Side-chain swaps in a nanobody designed against segregation and condensation protein B

The starting design is a nanobody that lies across several helices and loops of its target, segregation and condensation protein B, mainly through CDR1 and CDR3. All structures and outcomes here are computed predictions, untested by experiment.

Target sequence: MEKHEIEAMLEAVLFAHGDPVGADRLAAALELPESLVADALAALQKKYAAPGSGLTLLQLGGHWQLATKNEYGPWVRRALETRRAAPLSNAALETLTVIAYNQPVSRAFIEQVRGVDSSSSVSGLLEKGLIEEAGRLDLPGRPVSFRTTDHFLRVFGLSSLDDLPPIHGPIHGEEEAGKEGEP

Starting nanobody: QVQLVESGGGLVQAGGSLRLSCAASGRYFVLLTMGWFRQAPGKEREIVGAIRVSRDDIYYADSVRGRVTISRDYAQNTVYLQMNSLKPEDTAVYYCAAAVGFNGDWDELGDEIDYWGQGTQVTVSS

In silico complex, binder last:
Amino acid sequence: MEKHEIEAMLEAVLFAHGDPVGADRLAAALELPESLVADALAALQKKYAAPGSGLTLLQLGGHWQLATKNEYGPWVRRALETRRAAPLSNAALETLTVIAYNQPVSRAFIEQVRGVDSSSSVSGLLEKGLIEEAGRLDLPGRPVSFRTTDHFLRVFGLSSLDDLPPIHGPIHGEEEAGKEGEP
Amino acid sequence: QVQLVESGGGLVQAGGSLRLSCAASGRYFVLLTMGWFRQAPGKEREIVGAIRVSRDDIYYADSVRGRVTISRDYAQNTVYLQMNSLKPEDTAVYYCAAAVGFNGDWDELGDEIDYWGQGTQVTVSS
């Protein structure tokens, strides 16, 4: 299969899917090795980065999404008659940061770190698609855990969670605080 | 609401230096894009520079490039604007500003600002 055919097939699948899709799922769909699909995704991303395209190909961890370039956001919002979303509250921002640095974590963990009830802020972040349930922890009671989503990565301009700087201290649980050894 | 507290403004002679500070009020500093805007009397507000706090992605406007440095301190939740070789045309009110989750081109940042500081006066005498 020729390079331009692989890129065209990827573009069609990414467009039709709309949401972030795993490179492994793309490779399975095209019946191609993941390494070949990865090379084609990188090439396609480079093609969209060039001037003259209103679209970009985002990498969000192991997932990929075709999206409009942010520089055209004002025109896109106007054409779609959408308003800018209200800013997140302090509580929501703090909750999101605790999850981003400690995931997967339970609500009890979040409340321990923040020192306050976090049920509203967790619910709000779930509703906005910034976090998701990440299964149950292997602890007494088997509490539900939470993690950040691909949408979180997109909103904050991150390609992966590894892009977050190492921060020690008050956003971590007591176990992390006890492990502090480096400035 | 995110609270931004500016400090460090004042009167300085041309050729001098000032360091502006902007502290953000919470455990979400790392998620911000923060920047500095200025407005001289009778002029429109303009970007001076900005930083994505989570990484070394920094912008400087052409009018100040080479004369300013933006840095941040994760422990104090603070962004700094070091201004050197100040000129009388740098006289303005300087505003700290923040956007949550900004991921666009720098020239669009002004339209995406979620929170503004109250501003601090910088006056450069000749």

Residues are numbered sequentially along each chain, without an antibody numbering scheme. In the binder's CDR1, R27 hydrogen-bonds to the target backbone at V113 and P170, Y28 lies along target N90, L93 and E94, and L31 sits against target L96, T97, F152 and F156. CDR2 reaches the backbone of target G157 through R55. In CDR3, V100 rests on target L93 and F156, while E112 and D114 form salt bridges with target R84.

Each trial makes one or more swaps in the binder and is compared with the template, meaning the best design so far.

Q: In trial 1, what does R27I do in CDR1?

A: It is predicted to be deleterious. Arginine hydrogen-bonds to the backbone of target V113 and P170 and leans on P170 and I171, whereas isoleucine holds no lasting contact. A short hydrocarbon side chain probably lacks both the reach and the hydrogen-bond donors that this site rewards.

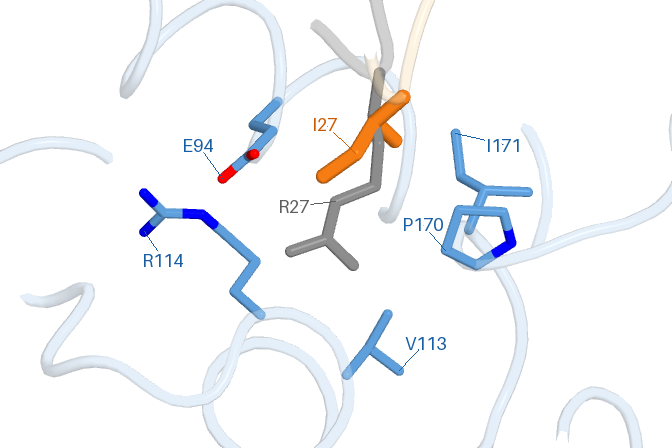
R27I near target E94, V113, P170 and I171, with the old side chain gray, the new one orange and target residues blue. Dashes in these pictures mark polar contacts in a single prediction; the discussion ignores those that don't recur across predictions.

Q: How does L31T fare in trial 2?

A: Predicted binding is greatly reduced. Leucine fits against the largely hydrophobic patch of target L96, T97, F152 and F156, and with threonine the binder cannot be placed reliably. The smaller, more polar side chain plausibly covers that patch poorly.

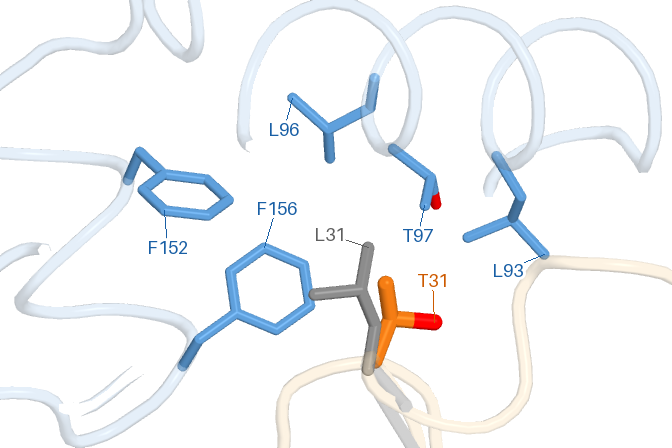
L31T beside target L96, T97, F152 and F156.

Q: Trial 3 combines Y28S+V100Y+G101M+D111Y. What follows?

A: The design ranks far worse. In CDR1, S28 still touches target L93 but gives up N90 and E94. In CDR3, Y100 adds contacts with target P87 and L88, M101 meets target V155, and Y111 finds no stable partner. Losing the ring at binder position 28 may outweigh the gains, though the swaps cannot be judged separately.

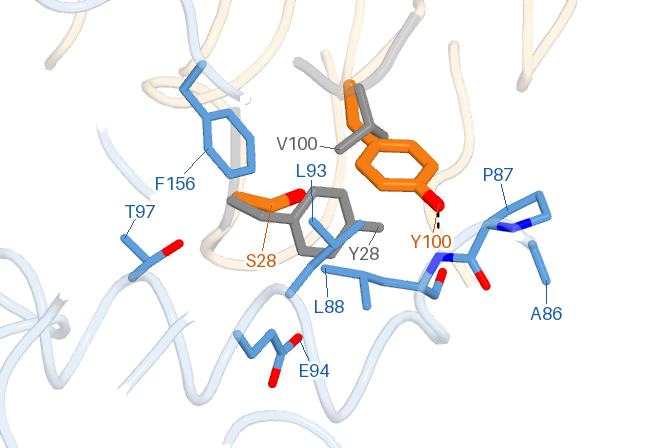
V100Y and Y28S with target P87, L88, L93, E94 and F156.

Q: What is the effect of L31F+F102L+G104A+Y115F in trial 4?

A: The set is predicted to be harmful. Binder F31 trades target L96 for Y101 and L164, and F115 lacks the hydroxyl that bonds to the backbone of target L88. Binder L102 gains a backbone hydrogen bond with target V155, while A104 stays peripheral. The bulkier ring at position 31 may fit less well, but it is not tested alone.

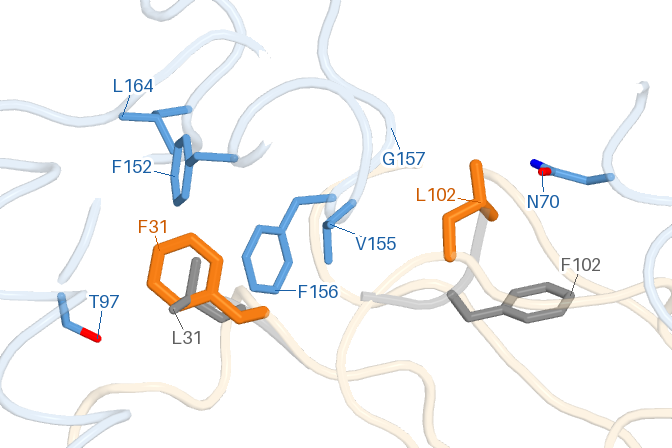
L31F and F102L among target T97, F152, V155, F156 and L164.

Q: Trial 5 tries Y28V by itself. How does it rank?

A: It ranks worse. Valine keeps hold of target L93 and E94 but loses both the packing and the hydrogen bond with N90. It seems too short to cover this stretch of helix as the ring does.

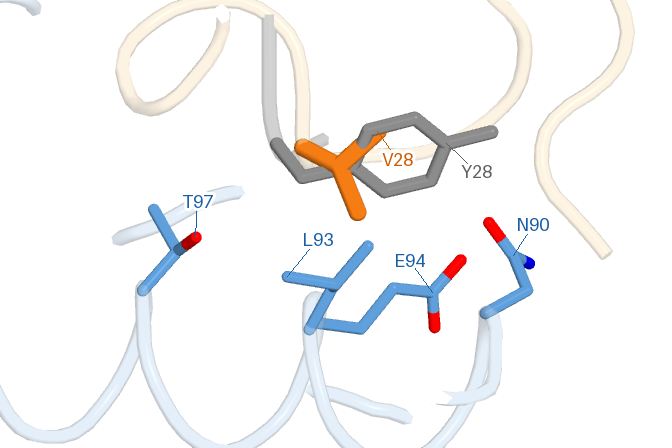
Y28V beside target N90, L93 and E94.

Q: What about Y28R at the same position, in trial 6?

A: This swap is predicted to be strongly deleterious. No dependable arrangement of the complex emerges, so arginine's contacts are unknown. A flexible, charged chain is probably a poor substitute for a ring lying on target L93, even with acidic E94 nearby.

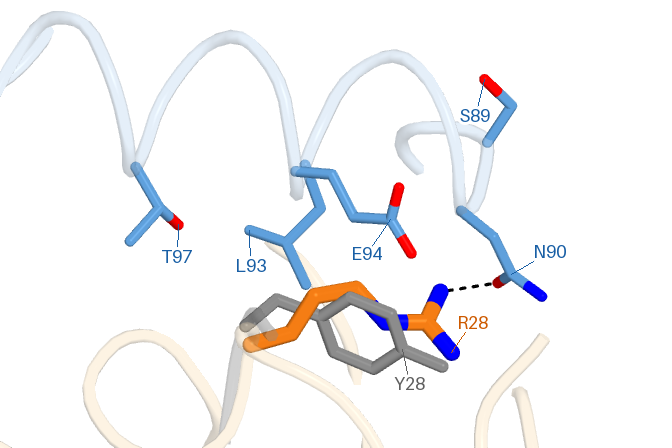
Y28R with target N90, L93, E94 and T97.

Q: In trial 7, Y28F removes the tyrosine hydroxyl. What is the result?

A: Predicted binding is improved, and this design becomes the template. Phenylalanine keeps the packing against target N90, L93 and E94. The hydrogen bond to N90 disappears, as does one from the backbone of binder R27 to target T97. The ring therefore appears to be the useful part, perhaps because a hydroxyl pays for shedding water when it enters an interface.

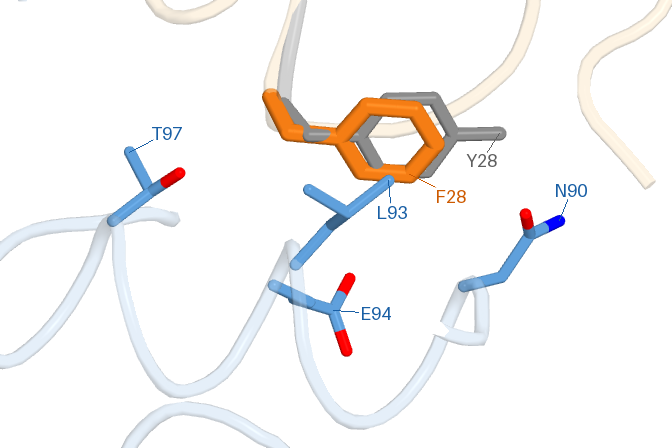
Y28F alongside target N90, L93, E94 and T97.

Q: Trial 8 adds a hydroxyl in CDR3 with F102Y. How does it compare?

A: It is predicted to be neutral, and the template stays. Phenylalanine only grazes target V155, and tyrosine makes no persistent contact, so little seems to be at stake for this ring. Binder L31 loses its contact with target T97 at no evident cost.

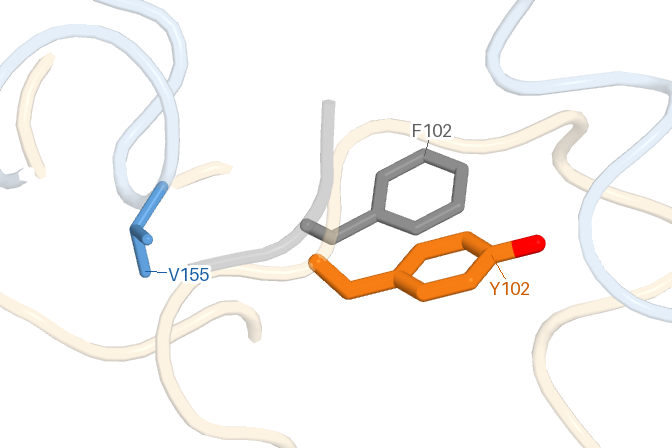
F102Y near target V155.

Q: What happens with R27G+L31A+F102Y+I113S in trial 9?

A: The variant ranks far worse, and its position on the target is uncertain. In the template, binder R27 forms a salt bridge with target E94 and L31 covers the hydrophobic patch, while F102 and I113 are marginal. Cutting back the two CDR1 side chains is the likely cause, since both positions are sensitive to single swaps.

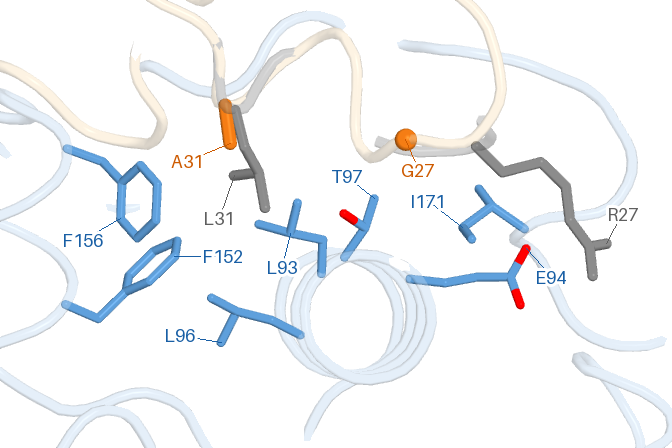
R27G and L31A laid onto the earlier design's pose, with target E94, L96, F152 and F156.

Q: Where does F28N leave the design in trial 10?

A: Predicted binding is sharply reduced. Asparagine hydrogen-bonds to target N90 and touches L93, but the ring's packing against N90 and E94 is gone. Binder Y115 also loses its bond to the backbone of target L88. A polar contact apparently cannot replace broad surface coverage here.

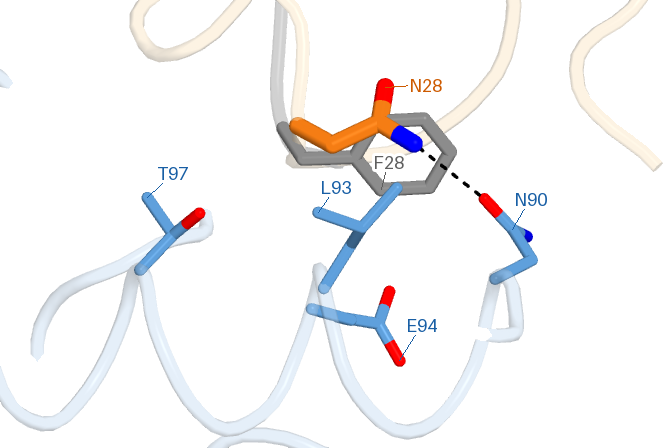
F28N next to target N90, L93 and E94.

Q: Trial 11 exchanges one aliphatic side chain for another, L31V. What does that do?

A: It is predicted to be very harmful. Leucine reaches target L96, T97, F152 and F156, whereas the valine variant has no trustworthy placement. Hydrophobicity alone thus seems insufficient. Like threonine, valine is shorter than leucine and branches next to the backbone, which may keep it from reaching the patch.

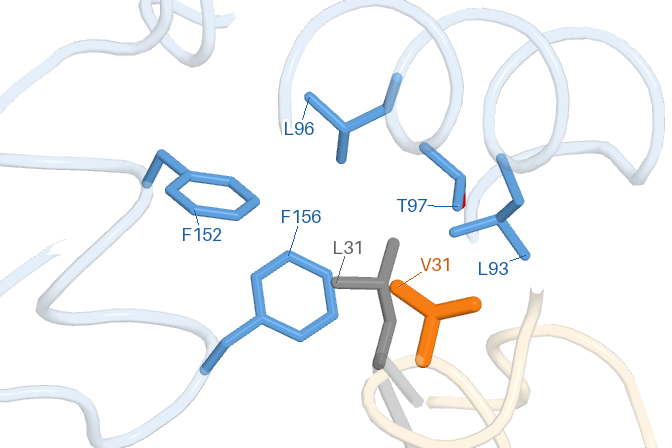
L31V facing target L96, T97, F152 and F156.

Q: Trial 12 alters all three CDRs with V30P+S54N+V100H+D107S. How does it fare?

A: It ranks better, and all four swaps pass into the template. Binder P30 keeps target Y101 and P165 and adds I167. Where serine hardly makes contact, N54 hydrogen-bonds to the backbone of target F156 and rests on L158 and P165. Binder H100 gives up target F156 but keeps L93 and hydrogen-bonds to N90 and the L88 backbone. Binder S107 merely brushes target P74.

Elsewhere, binder L31 gains target L93 and binder R55 bonds to the backbone of target F156, while binder D114 loses its salt bridge with target R84. Polar side chains that satisfy exposed backbone groups plausibly help, but no single swap can take the credit.

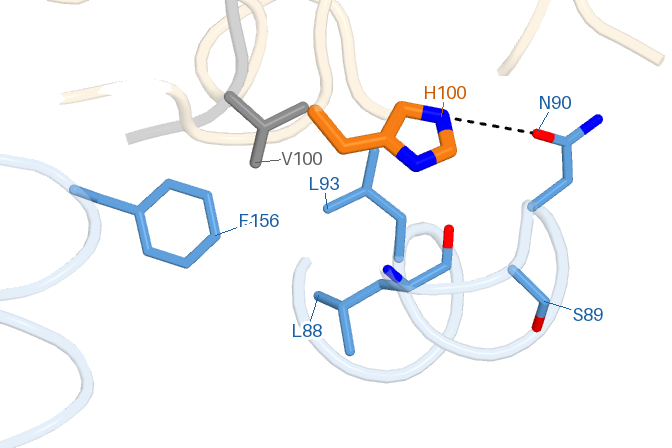
V100H with target L88, N90, L93 and F156.

Q: What comes of E108W, in CDR3, in trial 13?

A: Predicted binding is much reduced. Glutamate lies on target P74 and forms a salt bridge with R77, while tryptophan touches P74 and W75 but has no charge to offer. Binder R27 and R55 also lose hydrogen bonds to the target backbone. The missing charge pair may matter, although binder E112 takes up target R77, so the contacts explain the drop only in part.

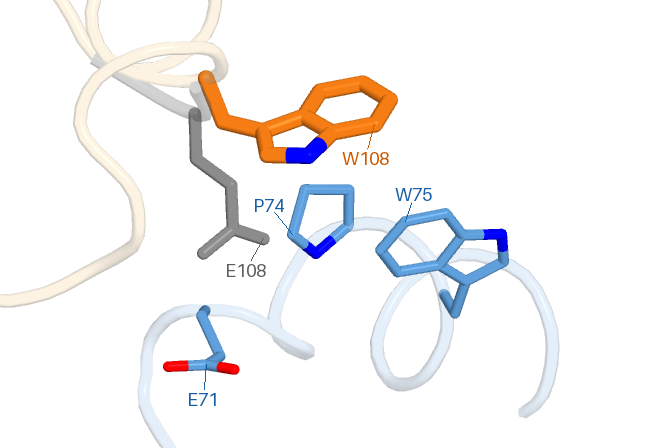
E108W, with the old binder laid onto the new pose, near target E71, P74 and W75.

Q: How does F28M+P30A+G101N+D105H rank in trial 14?

A: It ranks far worse, with no reliable picture of the complex. The swaps replace binder F28 on target L93 and E94, binder P30 on target Y101, P165 and I167, and binder D105 on target E71 and P74, along with the marginal G101. Losing the ring is a reasonable suspect given the earlier trials, but the others may contribute.

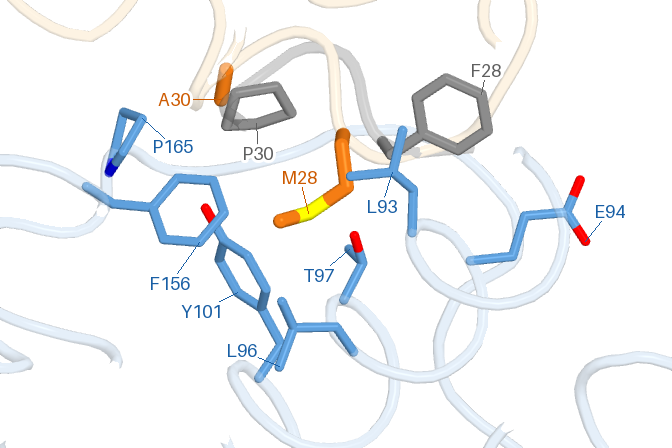
F28M and P30A with target L93, E94, Y101 and P165.

Q: Trial 15 makes L31F+N54D+R55K+D105S. What is predicted?

A: The combination is predicted to be highly deleterious. Binder F31 shifts away from target L93, L96 and T97 toward Y101 and L164. In CDR2, D54 and K55 disengage, losing the hydrogen bonds to the backbone of target F156 and G157. Binder S105 keeps only target E71. Swaps that look conservative can still matter, since aspartate lacks asparagine's donor group and lysine lacks arginine's broad guanidinium, though their share of this loss is unknown.

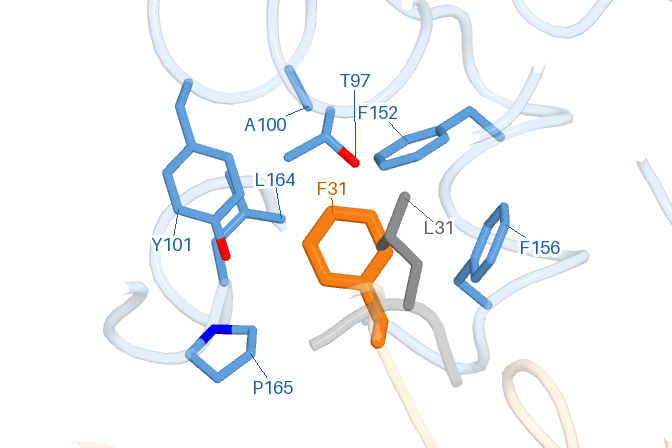
L31F among target T97, Y101, F152, F156 and L164.

Q: What does P30Y+L31M+H100I+F102Q do in trial 16?

A: Predicted binding is severely reduced, and the binder finds no convincing position. Isoleucine cannot reproduce the side-chain hydrogen bonds from binder H100 to target L88 and N90, and the CDR1 swaps reshape the surface facing target Y101, F152 and F156. Either could contribute, whereas binder F102 has little contact to lose.

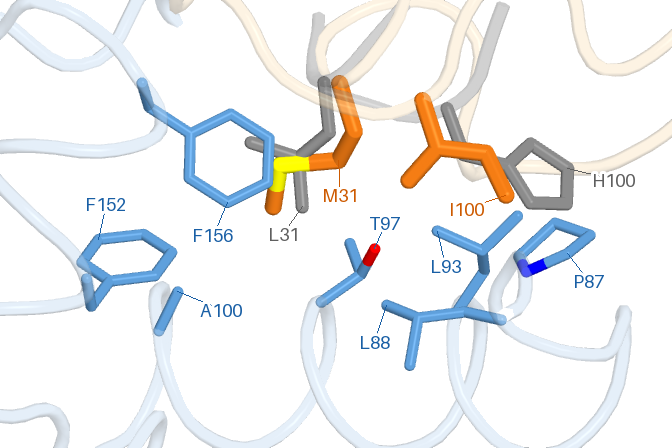
L31M and H100I near target L88, L93, F152 and F156.

Q: Trial 17 tests Y115F alone. What is its effect?

A: It is predicted to be harmless but brings no gain, so the template keeps Y115. Tyrosine here hydrogen-bonds to target N90, which phenylalanine scarcely reaches. The bond seems dispensable, perhaps because binder H100 also engages N90 and now picks up target P87.

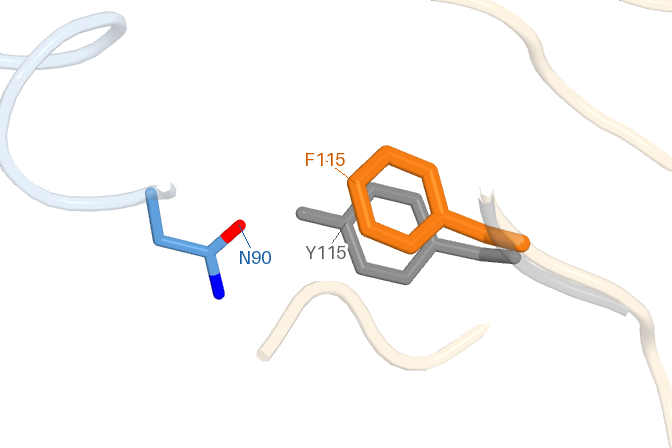
Y115F beside target N90.

Q: In trial 18, what follows from L32K in CDR1?

A: The design ranks far worse. Leucine only skims target L93, and the lysine variant cannot be positioned with confidence, so direct contacts do not explain the result. Leucine may support the binder's own loops in a way that a charged side chain cannot.

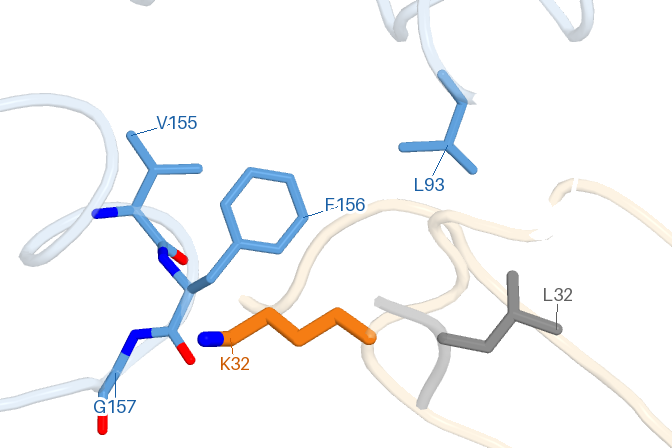
L32K laid onto the earlier design's pose, with target L93, V155, F156 and G157.

The best design overall comes from trial 12 and carries Y28F+V30P+S54N+V100H+D107S. It ranks far better than the start, and its interface is predicted with confidence.

Final nanobody: QVQLVESGGGLVQAGGSLRLSCAASGRFFPLLTMGWFRQAPGKEREIVGAIRVNRDDIYYADSVRGRVTISRDYAQNTVYLQMNSLKPEDTAVYYCAAAHGFNGDWSELGDEIDYWGQGTQVTVSS

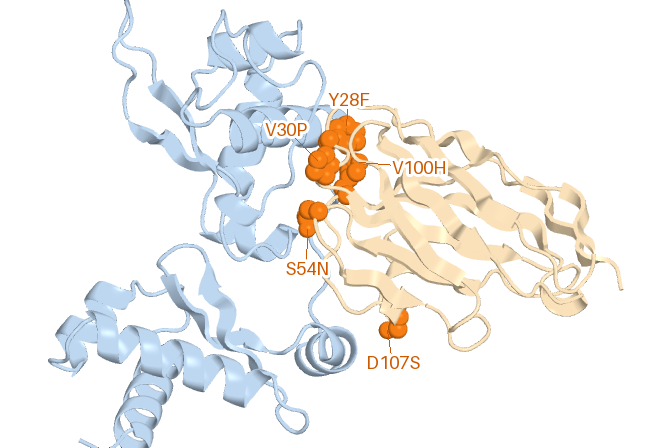
The whole final complex, with the target pale blue, the binder pale orange and side chains that differ from the start as orange spheres.

Against this target, the predictions favor a closely fitted CDR1. Binder position 27 does better with arginine, which reaches target E94 and nearby backbone groups. Position 28 prefers an aromatic ring on target L93 and E94, with phenylalanine ahead of tyrosine. Position 31 favors leucine against target L93, L96, T97, F152 and F156, and the neighbouring binder L32 is worth keeping despite its slight contact.

Around that core, the favored design uses N54, R55 and H100 to hydrogen-bond to the target backbone and P30 to cover target Y101, P165 and I167, although the evidence for these comes only from combined swaps. Acidic binder residues face the target's arginines, E108 pairing with R77 and E112 with R84. Binder positions 102 and 115 tolerate either phenylalanine or tyrosine.

The predictions disfavor small or charged replacements for the ring at binder position 28, short branched side chains at 27 and 31, lysine at 32 and tryptophan at 108. Phenylalanine and methionine at 31 appear only in combinations that rank worse, so leucine remains the best-supported choice there.